# Interface edits in a nanobody against EP364R

The target is the ERCC4 domain-containing protein EP364R.

Target sequence: MVIQVDTREHKSEWERIQSQFDSLGVQYFRSKLYCGDYQSLENAKLCIDRKKDLQEICGNICQQHERFKAELIRAREAGIQLIILCEHGSDIKSVGDVYFWENPRKHKVIWKTVNGKKVKTVISDKAVDGCQLYKSLCTIRDKYGVRFEFCTKEETGRRIVELLT

Starting nanobody, numbered sequentially along the chain: QVQLVESGGGVVQPGRSLRLSCAASGFMSSFIIVGWYRQAPGKQRELVARIDTLERSTNYADSVKGRFTISRDNSKNTMYLQMNSLKPEDTAVYYCAALRKTPSGDYVGYWGQGTQVTVSS

The predicted pose of the binder on its target:
Amino acid sequence: MVIQVDTREHKSEWERIQSQFDSLGVQYFRSKLYCGDYQSLENAKLCIDRKKDLQEICGNICQQHERFKAELIRAREAGIQLIILCEHGSDIKSVGDVYFWENPRKHKVIWKTVNGKKVKTVISDKAVDGCQLYKSLCTIRDKYGVRFEFCTKEETGRRIVELLT
Amino acid sequence: QVQLVESGGGVVQPGRSLRLSCAASGFMSSFIIVGWYRQAPGKQRELVARIDTLERSTNYADSVKGRFTISRDNSKNTMYLQMNSLKPEDTAVYYCAALRKTPSGDYVGYWGQGTQVTVSS
Repeated sequence: MVIQVDTREHKSEWERIQSQFDSLGVQYFRSKLYCGDYQSLENAKLCIDRKKDLQEICGNICQQHERFKAELIRAREAGIQLIILCEHGSDIKSVGDVYFWENPRKHKVIWKTVNGKKVKTVISDKAVDGCQLYKSLCTIRDKYGVRFEFCTKEETGRRIVELLT
Repeated sequence: QVQLVESGGGVVQPGRSLRLSCAASGFMSSFIIVGWYRQAPGKQRELVARIDTLERSTNYADSVKGRFTISRDNSKNTMYLQMNSLKPEDTAVYYCAALRKTPSGDYVGYWGQGTQVTVSS
């Protein structure tokens, strides 16, 4: 199998995944992809889009909504199976785990001085919680045919090879 | 309305075992996900073990693999966490959790109130 790696994959993340591919003996090359970050030359109808963590997915859904949606539509219209591979960590192994995820931004607190007295202040109560994110992922999966897969950062190269085989 | 109630927590010495139970007031067979989470003081809640019926998988946190076993008994509407070879770092409040898909296609999640497990010499 030869893996095509998109030229827009972030340098530091690519260097880590490249090292993992090298350890597995996987052949690869860098060239711009129609969609996603990773694809096998042997199957043009399957691609992987890597996400760093659930916070990045939240950002795609909330702040980068149009760009994210355009990629989902582009893959669906081309008949390409898109897999979103999220490297969140060992606590998230499937979509179901997302429901119970405690988003650290939801409860972030700072101390502010108000009238000369320190007061505990919640600074991000608008953050998406795990229940909301889970429902969004289910909707995206059902509407666009996207698969969500999860791993740790140490597993990414192995998981890409498995998912593309 | 479903309620989850944990029991079986306590204080034990390192190397000992505990068995946690989570009784459901509803139909355990209707849950697509059942699991145990834990939260130590000042830390975020973390996954310990779960059963996912849709993906037909059972998953454990790396720190508990080989020591803990999750199971469910639908006839008793109860799930269990068998905790062997307990370590001080297992000290936490343990919560059971469950996810049900309603007939209308909605997802409803439930948390128990927690049971304390303390492992100390």

All structures and binding outcomes here come from prediction, not from measurement.

## Round 1: Gly109Ala

Gly109, in the binder's CDR3, makes a backbone hydrogen bond to target Tyr99. With alanine in its place, computed binding goes down, and the starting design remains the parent. The variant has no reliable docked position, which suggests little room for an added methyl group.

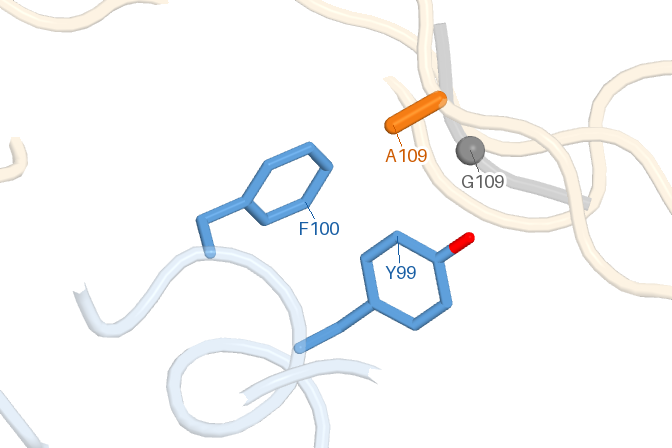
Gly109Ala beside target Tyr99 and Phe100, with the old residue gray, the new one orange and target residues blue. Here and below, any dashes link polar atoms that lie close in one sampled model; the discussion ignores those that don't recur across predictions.

## Round 2: Leu99Phe

Leu99 of CDR3 rests against target Tyr99, Phe100 and Tyr134. Phenylalanine here weakens the modelled interaction and is not kept. The complex becomes uncertain, perhaps because a rigid ring fits less well than leucine among these aromatic residues.

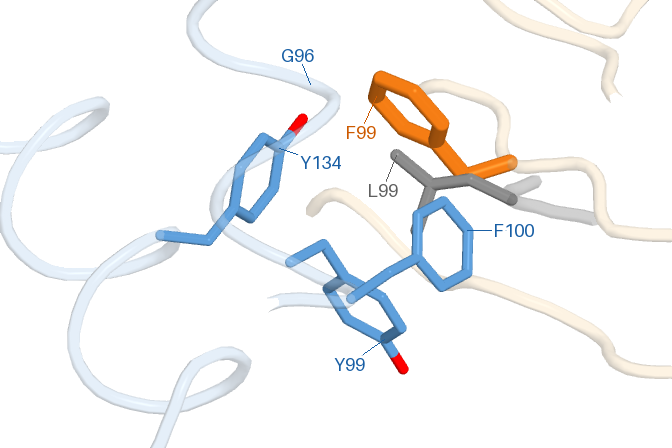
Leu99Phe with target Gly96, Tyr99, Phe100 and Tyr134.

## Round 3: Tyr107Pro

Proline replaces CDR3 Tyr107, which lies against target Tyr134. Predicted binding is greatly improved, and this variant becomes the parent.

Pro107 keeps that contact, while binder Arg45 gains a hydrogen bond to the backbone of target Phe100. Two like-charge pairings also disappear: binder Glu46 with target Asp91, and binder Lys65 with target Lys93. Proline restricts the backbone, so it may hold CDR3 in a shape that seats the whole nanobody better.

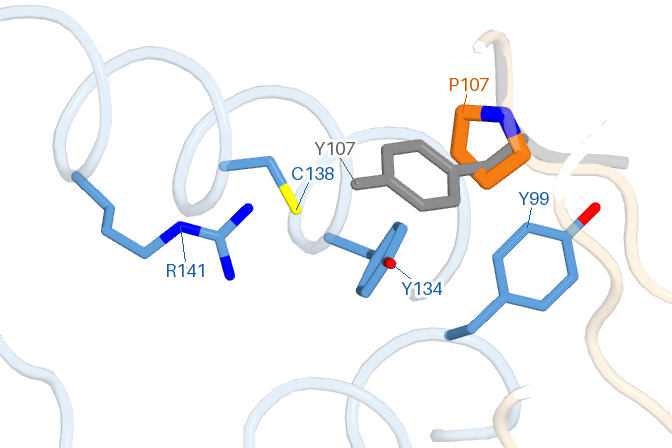
Tyr107Pro with target Tyr99, Tyr134, Cys138 and Arg141.

## Round 4: Ile33Val

In the parent, Ile33 of CDR1 touches target Gly96 and Phe100. Shortening it to valine makes the design far less likely to bind, by the model, and the edit is dropped. No dependable binding arrangement emerges; valine may be too short to cover this patch of helix.

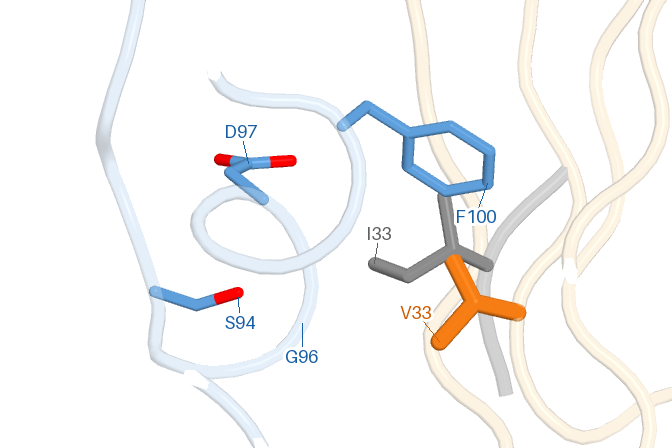
Ile33Val near target Ser94, Gly96, Asp97 and Phe100.

## Round 5: Gly109Ala

Alanine is now tested in the Pro107 parent, where binder Gly109 still bonds through its backbone to target Tyr99. Computed binding falls sharply, so glycine stays. The model again cannot place the nanobody with confidence, consistent with crowding at this position.

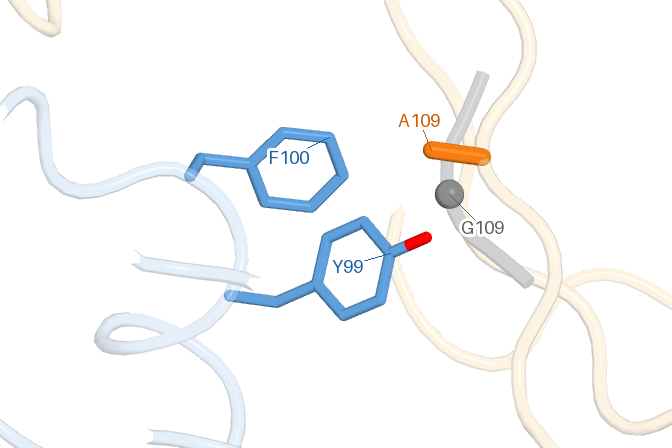
Gly109Ala next to target Tyr99 and Phe100.

## Round 6: Leu99Asp

Binder Leu99, here contacting target Gly96, Tyr99, Phe100 and Tyr134, becomes aspartate. The edit is predicted to be very harmful and is discarded. No well-defined complex results, probably because burying a charge against this largely nonpolar surface is costly.

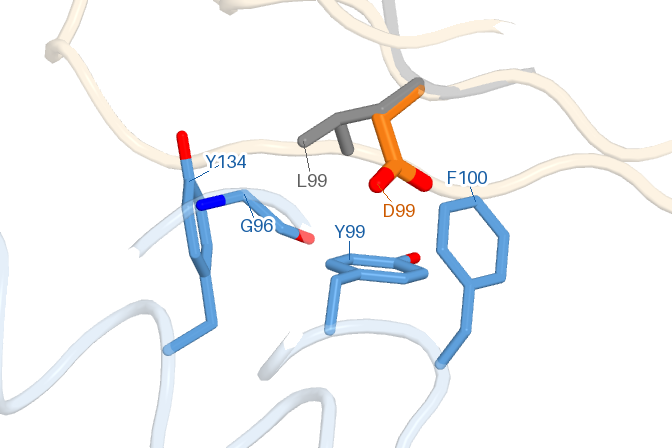
Leu99Asp, overlaid on the parent's pose, with target Gly96, Tyr99, Phe100 and Tyr134.

## Round 7: Gly109Ser

Serine adds a small polar side chain at binder Gly109, the backbone partner of target Tyr99. The modelled interaction gets much weaker, and the parent is retained. Docking is unreliable, suggesting that a hydroxyl does not repay the loss of glycine's compactness or flexibility.

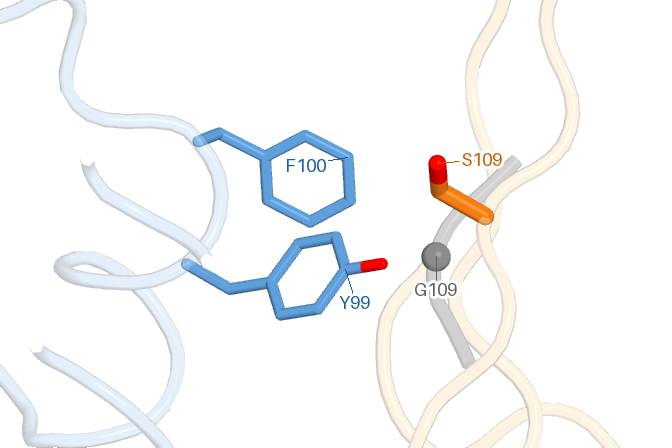
Gly109Ser beside target Tyr99 and Phe100.

## Round 8: Gly109Tyr

This round swaps the same glycine, hydrogen-bonded to target Tyr99, for tyrosine. Predicted binding is greatly reduced, and the edit is set aside. The binder finds no settled position, and any aromatic packing seems to be outweighed by the ring's bulk.

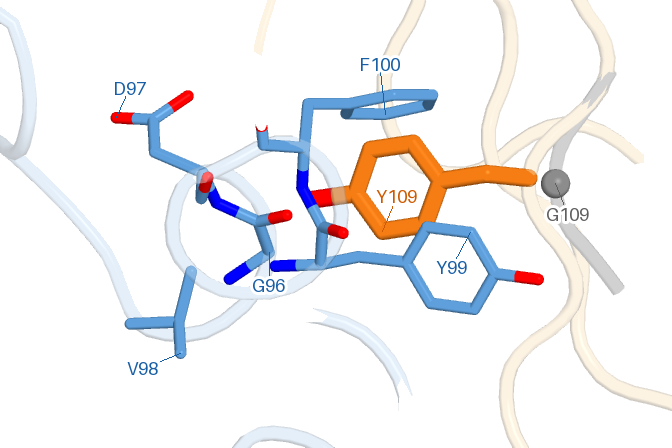
Gly109Tyr, overlaid on the parent's pose, with target Gly96 through Phe100.

## Round 9: Gly109Lys

Lysine, long and positively charged, takes the place of binder Gly109 next to target Tyr99. Computed binding drops steeply, leaving the parent as it is. The modelled complex is too uncertain to interpret. Since chemically diverse replacements all fare poorly, the likely problem is having a side chain here at all.

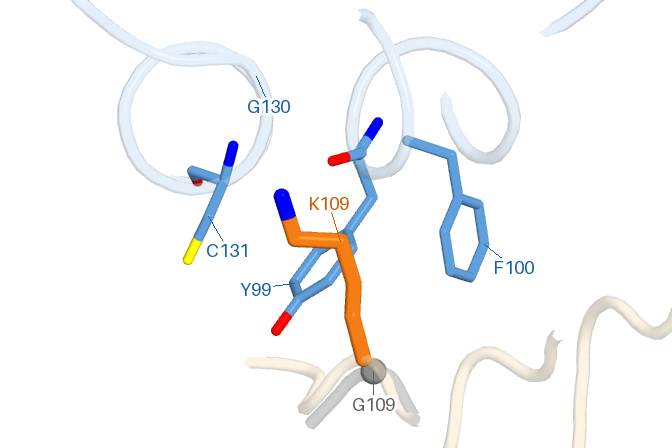
Gly109Lys, overlaid on the parent's pose, with target Tyr99, Phe100, Gly130 and Cys131.

## Round 10: Arg50Tyr

Arg50 in CDR2 forms a salt bridge with target Asp97. The tyrosine variant is much less likely to bind, by the model, and is not carried forward. It has no trustworthy pose, plausibly because a neutral ring cannot replace the charge pairing.

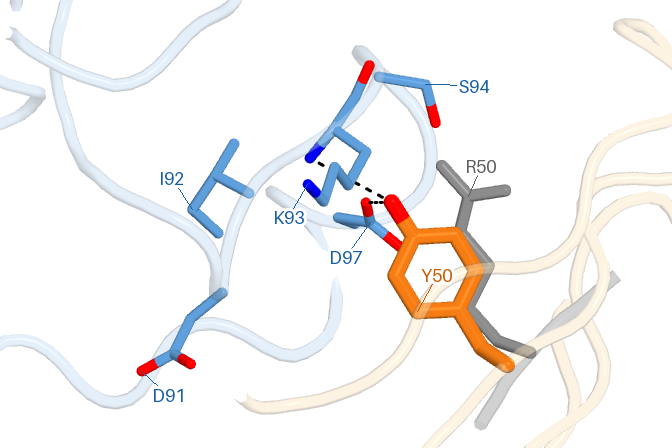
Arg50Tyr near target Asp91, Lys93, Ser94 and Asp97.

## Round 11: Asn59His

Asn59 of CDR2 hydrogen-bonds to the backbone of target Ser90 and leans on target Lys93. Histidine reduces predicted binding, so asparagine stays. His59 preserves both contacts, but binder Arg45 loses its bond to the backbone of target Phe100. The local contacts do not explain the decline, though the larger ring may shift the binder slightly.

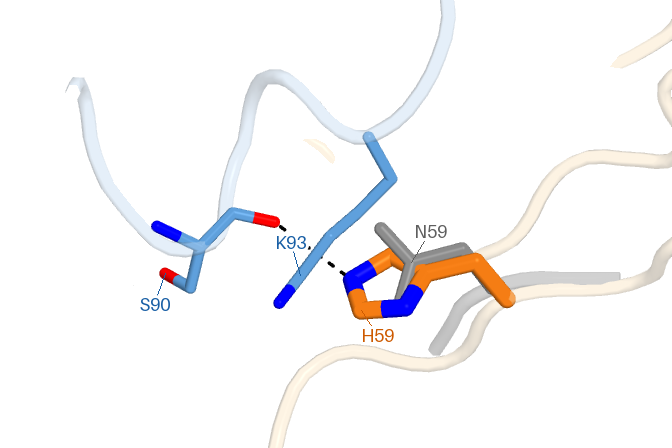
Asn59His with target Ser90 and Lys93.

## Round 12: Ile33Tyr

Binder Ile33, which covers target Gly96 and Phe100, is changed to tyrosine. The modelled interaction gets stronger, and the variant, which also carries Pro107, becomes the parent.

Tyr33 retains both contacts and reaches target Asp97, packing against it and forming a hydrogen bond. Elsewhere, binder Arg45 gains a salt bridge to target Glu102, and binder Arg50 and Glu55 gain hydrogen bonds to target Ser94 and the Val95 backbone, respectively. Tyrosine probably suits this site because its ring covers the nonpolar patch while its hydroxyl meets the polar edge.

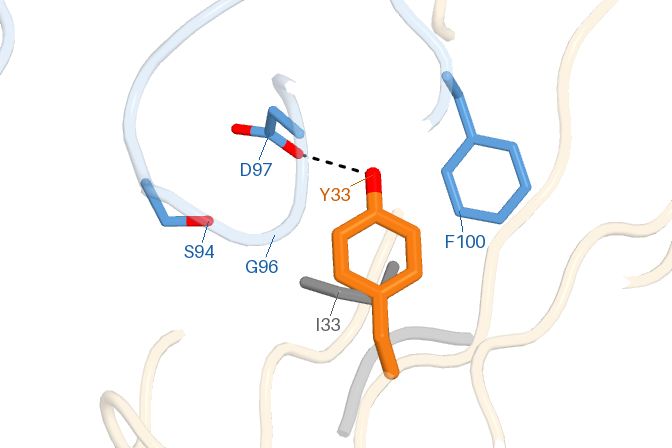
Ile33Tyr with target Ser94, Gly96, Asp97 and Phe100.

## Round 13: Ile32Phe

Ile32 in CDR1 only grazes target Tyr134. With phenylalanine, predicted binding is essentially unchanged, and the parent stands. Phe32 makes the same marginal contact, so the position appears peripheral. Binder Leu99 trades target Tyr134 for Gly96, and binder Glu55 loses its bond to target Val95, at no evident net cost.

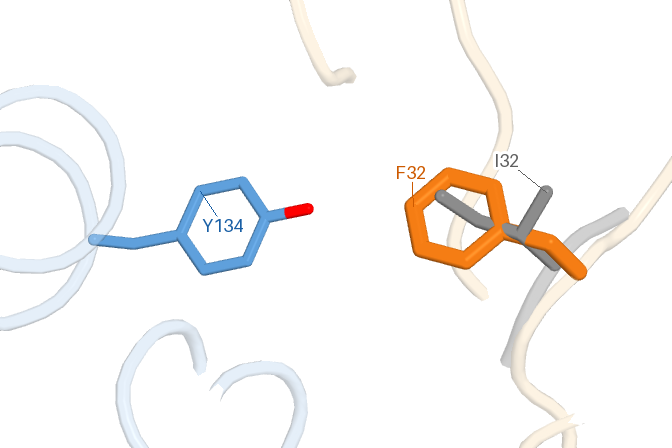
Ile32Phe beside target Tyr134.

## Round 14: Leu99Gly

Glycine removes the side chain that binder Leu99 sets against target Tyr99, Phe100 and Tyr134. Computed binding goes far down, and leucine is retained. No convincing complex is predicted, presumably because a hydrophobic gap opens. Together with the phenylalanine and aspartate variants, this points to a need for a medium-sized nonpolar residue.

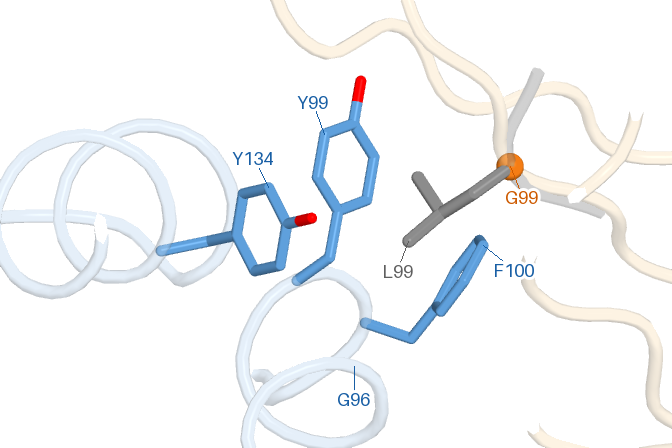
Leu99Gly, overlaid on the parent's pose, with target Gly96, Tyr99, Phe100 and Tyr134.

## Round 15: Glu55Ser

Glu55 of CDR2 sits against target Ser94 and hydrogen-bonds to the backbone of target Val95. Serine is predicted to be harmless but offers no gain, and it is not adopted. Ser55 merely brushes target Ser94 and lacks the hydrogen bond, implying that these glutamate contacts contribute little.

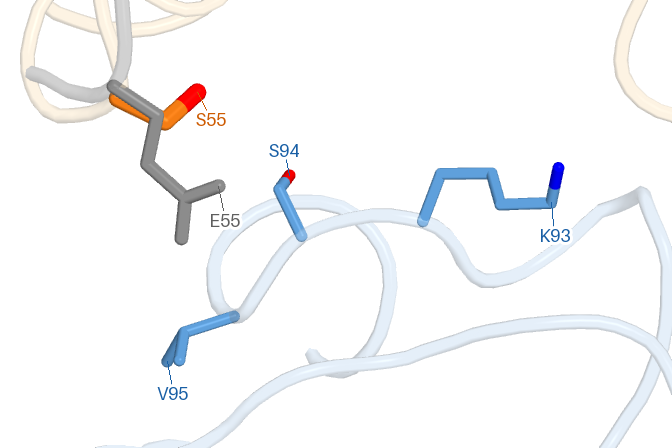
Glu55Ser near target Lys93, Ser94 and Val95.

## Round 16: Asp52Gly

Asp52, also in CDR2, hydrogen-bonds to target Ser94. Replacing it with glycine greatly weakens the modelled interaction, and the edit is rejected. Gly52 makes no consistent contact, and binder Glu55 loses its bond to target Val95. Because that bond appears dispensable, the likelier cause is the missing aspartate contact or a looser loop.

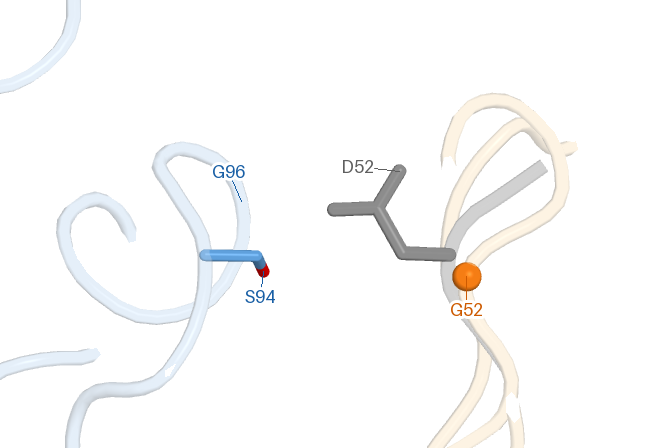
Asp52Gly with target Ser94 and Gly96.

## Round 17: Ala97Phe

Ala97, at the base of CDR3, touches target Phe100. Enlarging it to phenylalanine is predicted to be strongly harmful, so alanine remains. The nanobody no longer docks reliably, possibly because the new ring claims the space that target Phe100 occupies.

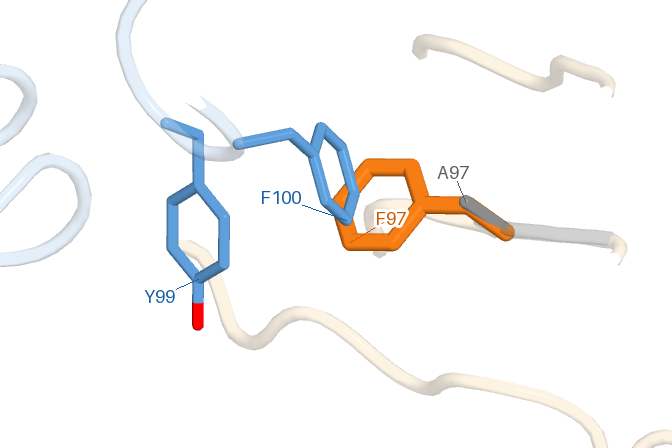
Ala97Phe, overlaid on the parent's pose, with target Tyr99 and Phe100.

## Round 18: Gly109Ser

Serine is tried in the Tyr33/Pro107 parent, where binder Gly109 keeps its backbone bond to target Tyr99. Predicted binding is reduced, and glycine is kept.

This time the complex is defined. Ser109 hydrogen-bonds to target Tyr99 and contacts both that residue and target Phe100. Binder Pro107 also reaches target Tyr99, but binder Leu99 loses target Tyr134. Making room for even a small side chain may disturb more valuable packing nearby.

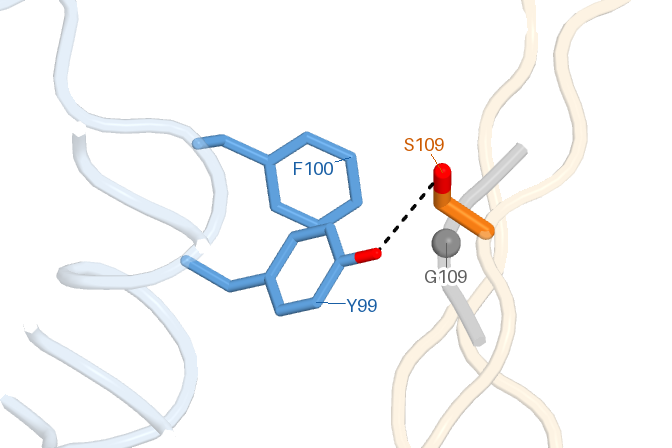
Gly109Ser with target Tyr99 and Phe100.

## The best design and what the target favors

The best design overall is Ile33Tyr/Tyr107Pro, from round 12. Its predicted binding is far better than that of the start, and its modelled interface is moderately confident.

Final sequence: QVQLVESGGGVVQPGRSLRLSCAASGFMSSFIYVGWYRQAPGKQRELVARIDTLERSTNYADSVKGRFTISRDNSKNTMYLQMNSLKPEDTAVYYCAALRKTPSGDPVGYWGQGTQVTVSS

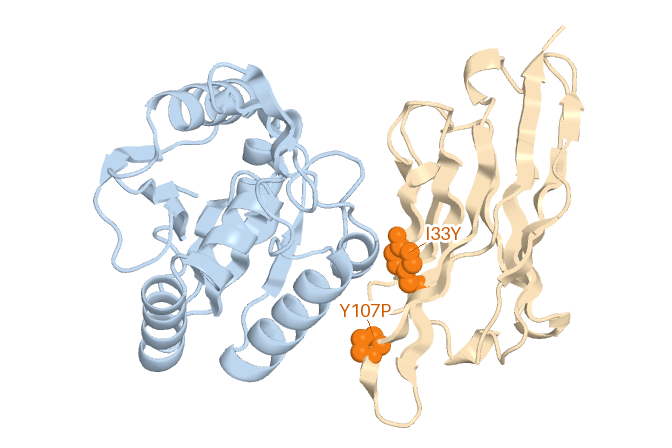
The final complex, with the target pale blue, the binder pale orange and binder Tyr33 and Pro107 as orange spheres.

The predictions favor a close fit around the target's aromatic residues Tyr99, Phe100 and Tyr134. On the binder, this means a medium-sized aliphatic side chain at Leu99, a small one at Ala97, proline at 107 and glycine at 109. Framework Tyr37 and Trp111 also contact target Phe100, although neither is tested by an edit.

Beside this patch, target Ser94 and Asp97 favor polar partners: a positive charge at binder Arg50, a hydrogen-bonding side chain at Asp52, and the hydroxyl-bearing ring of Tyr33, which spans both regions. Asparagine is preferred to histidine at binder position 59, while positions 32 and 55 each tolerate the one replacement tried.

The predictions argue against adding a side chain at binder position 109, placing a bulky ring at 97 or 99, charging or stripping Leu99, shortening residue 33, or giving up the polar contacts of Arg50 and Asp52.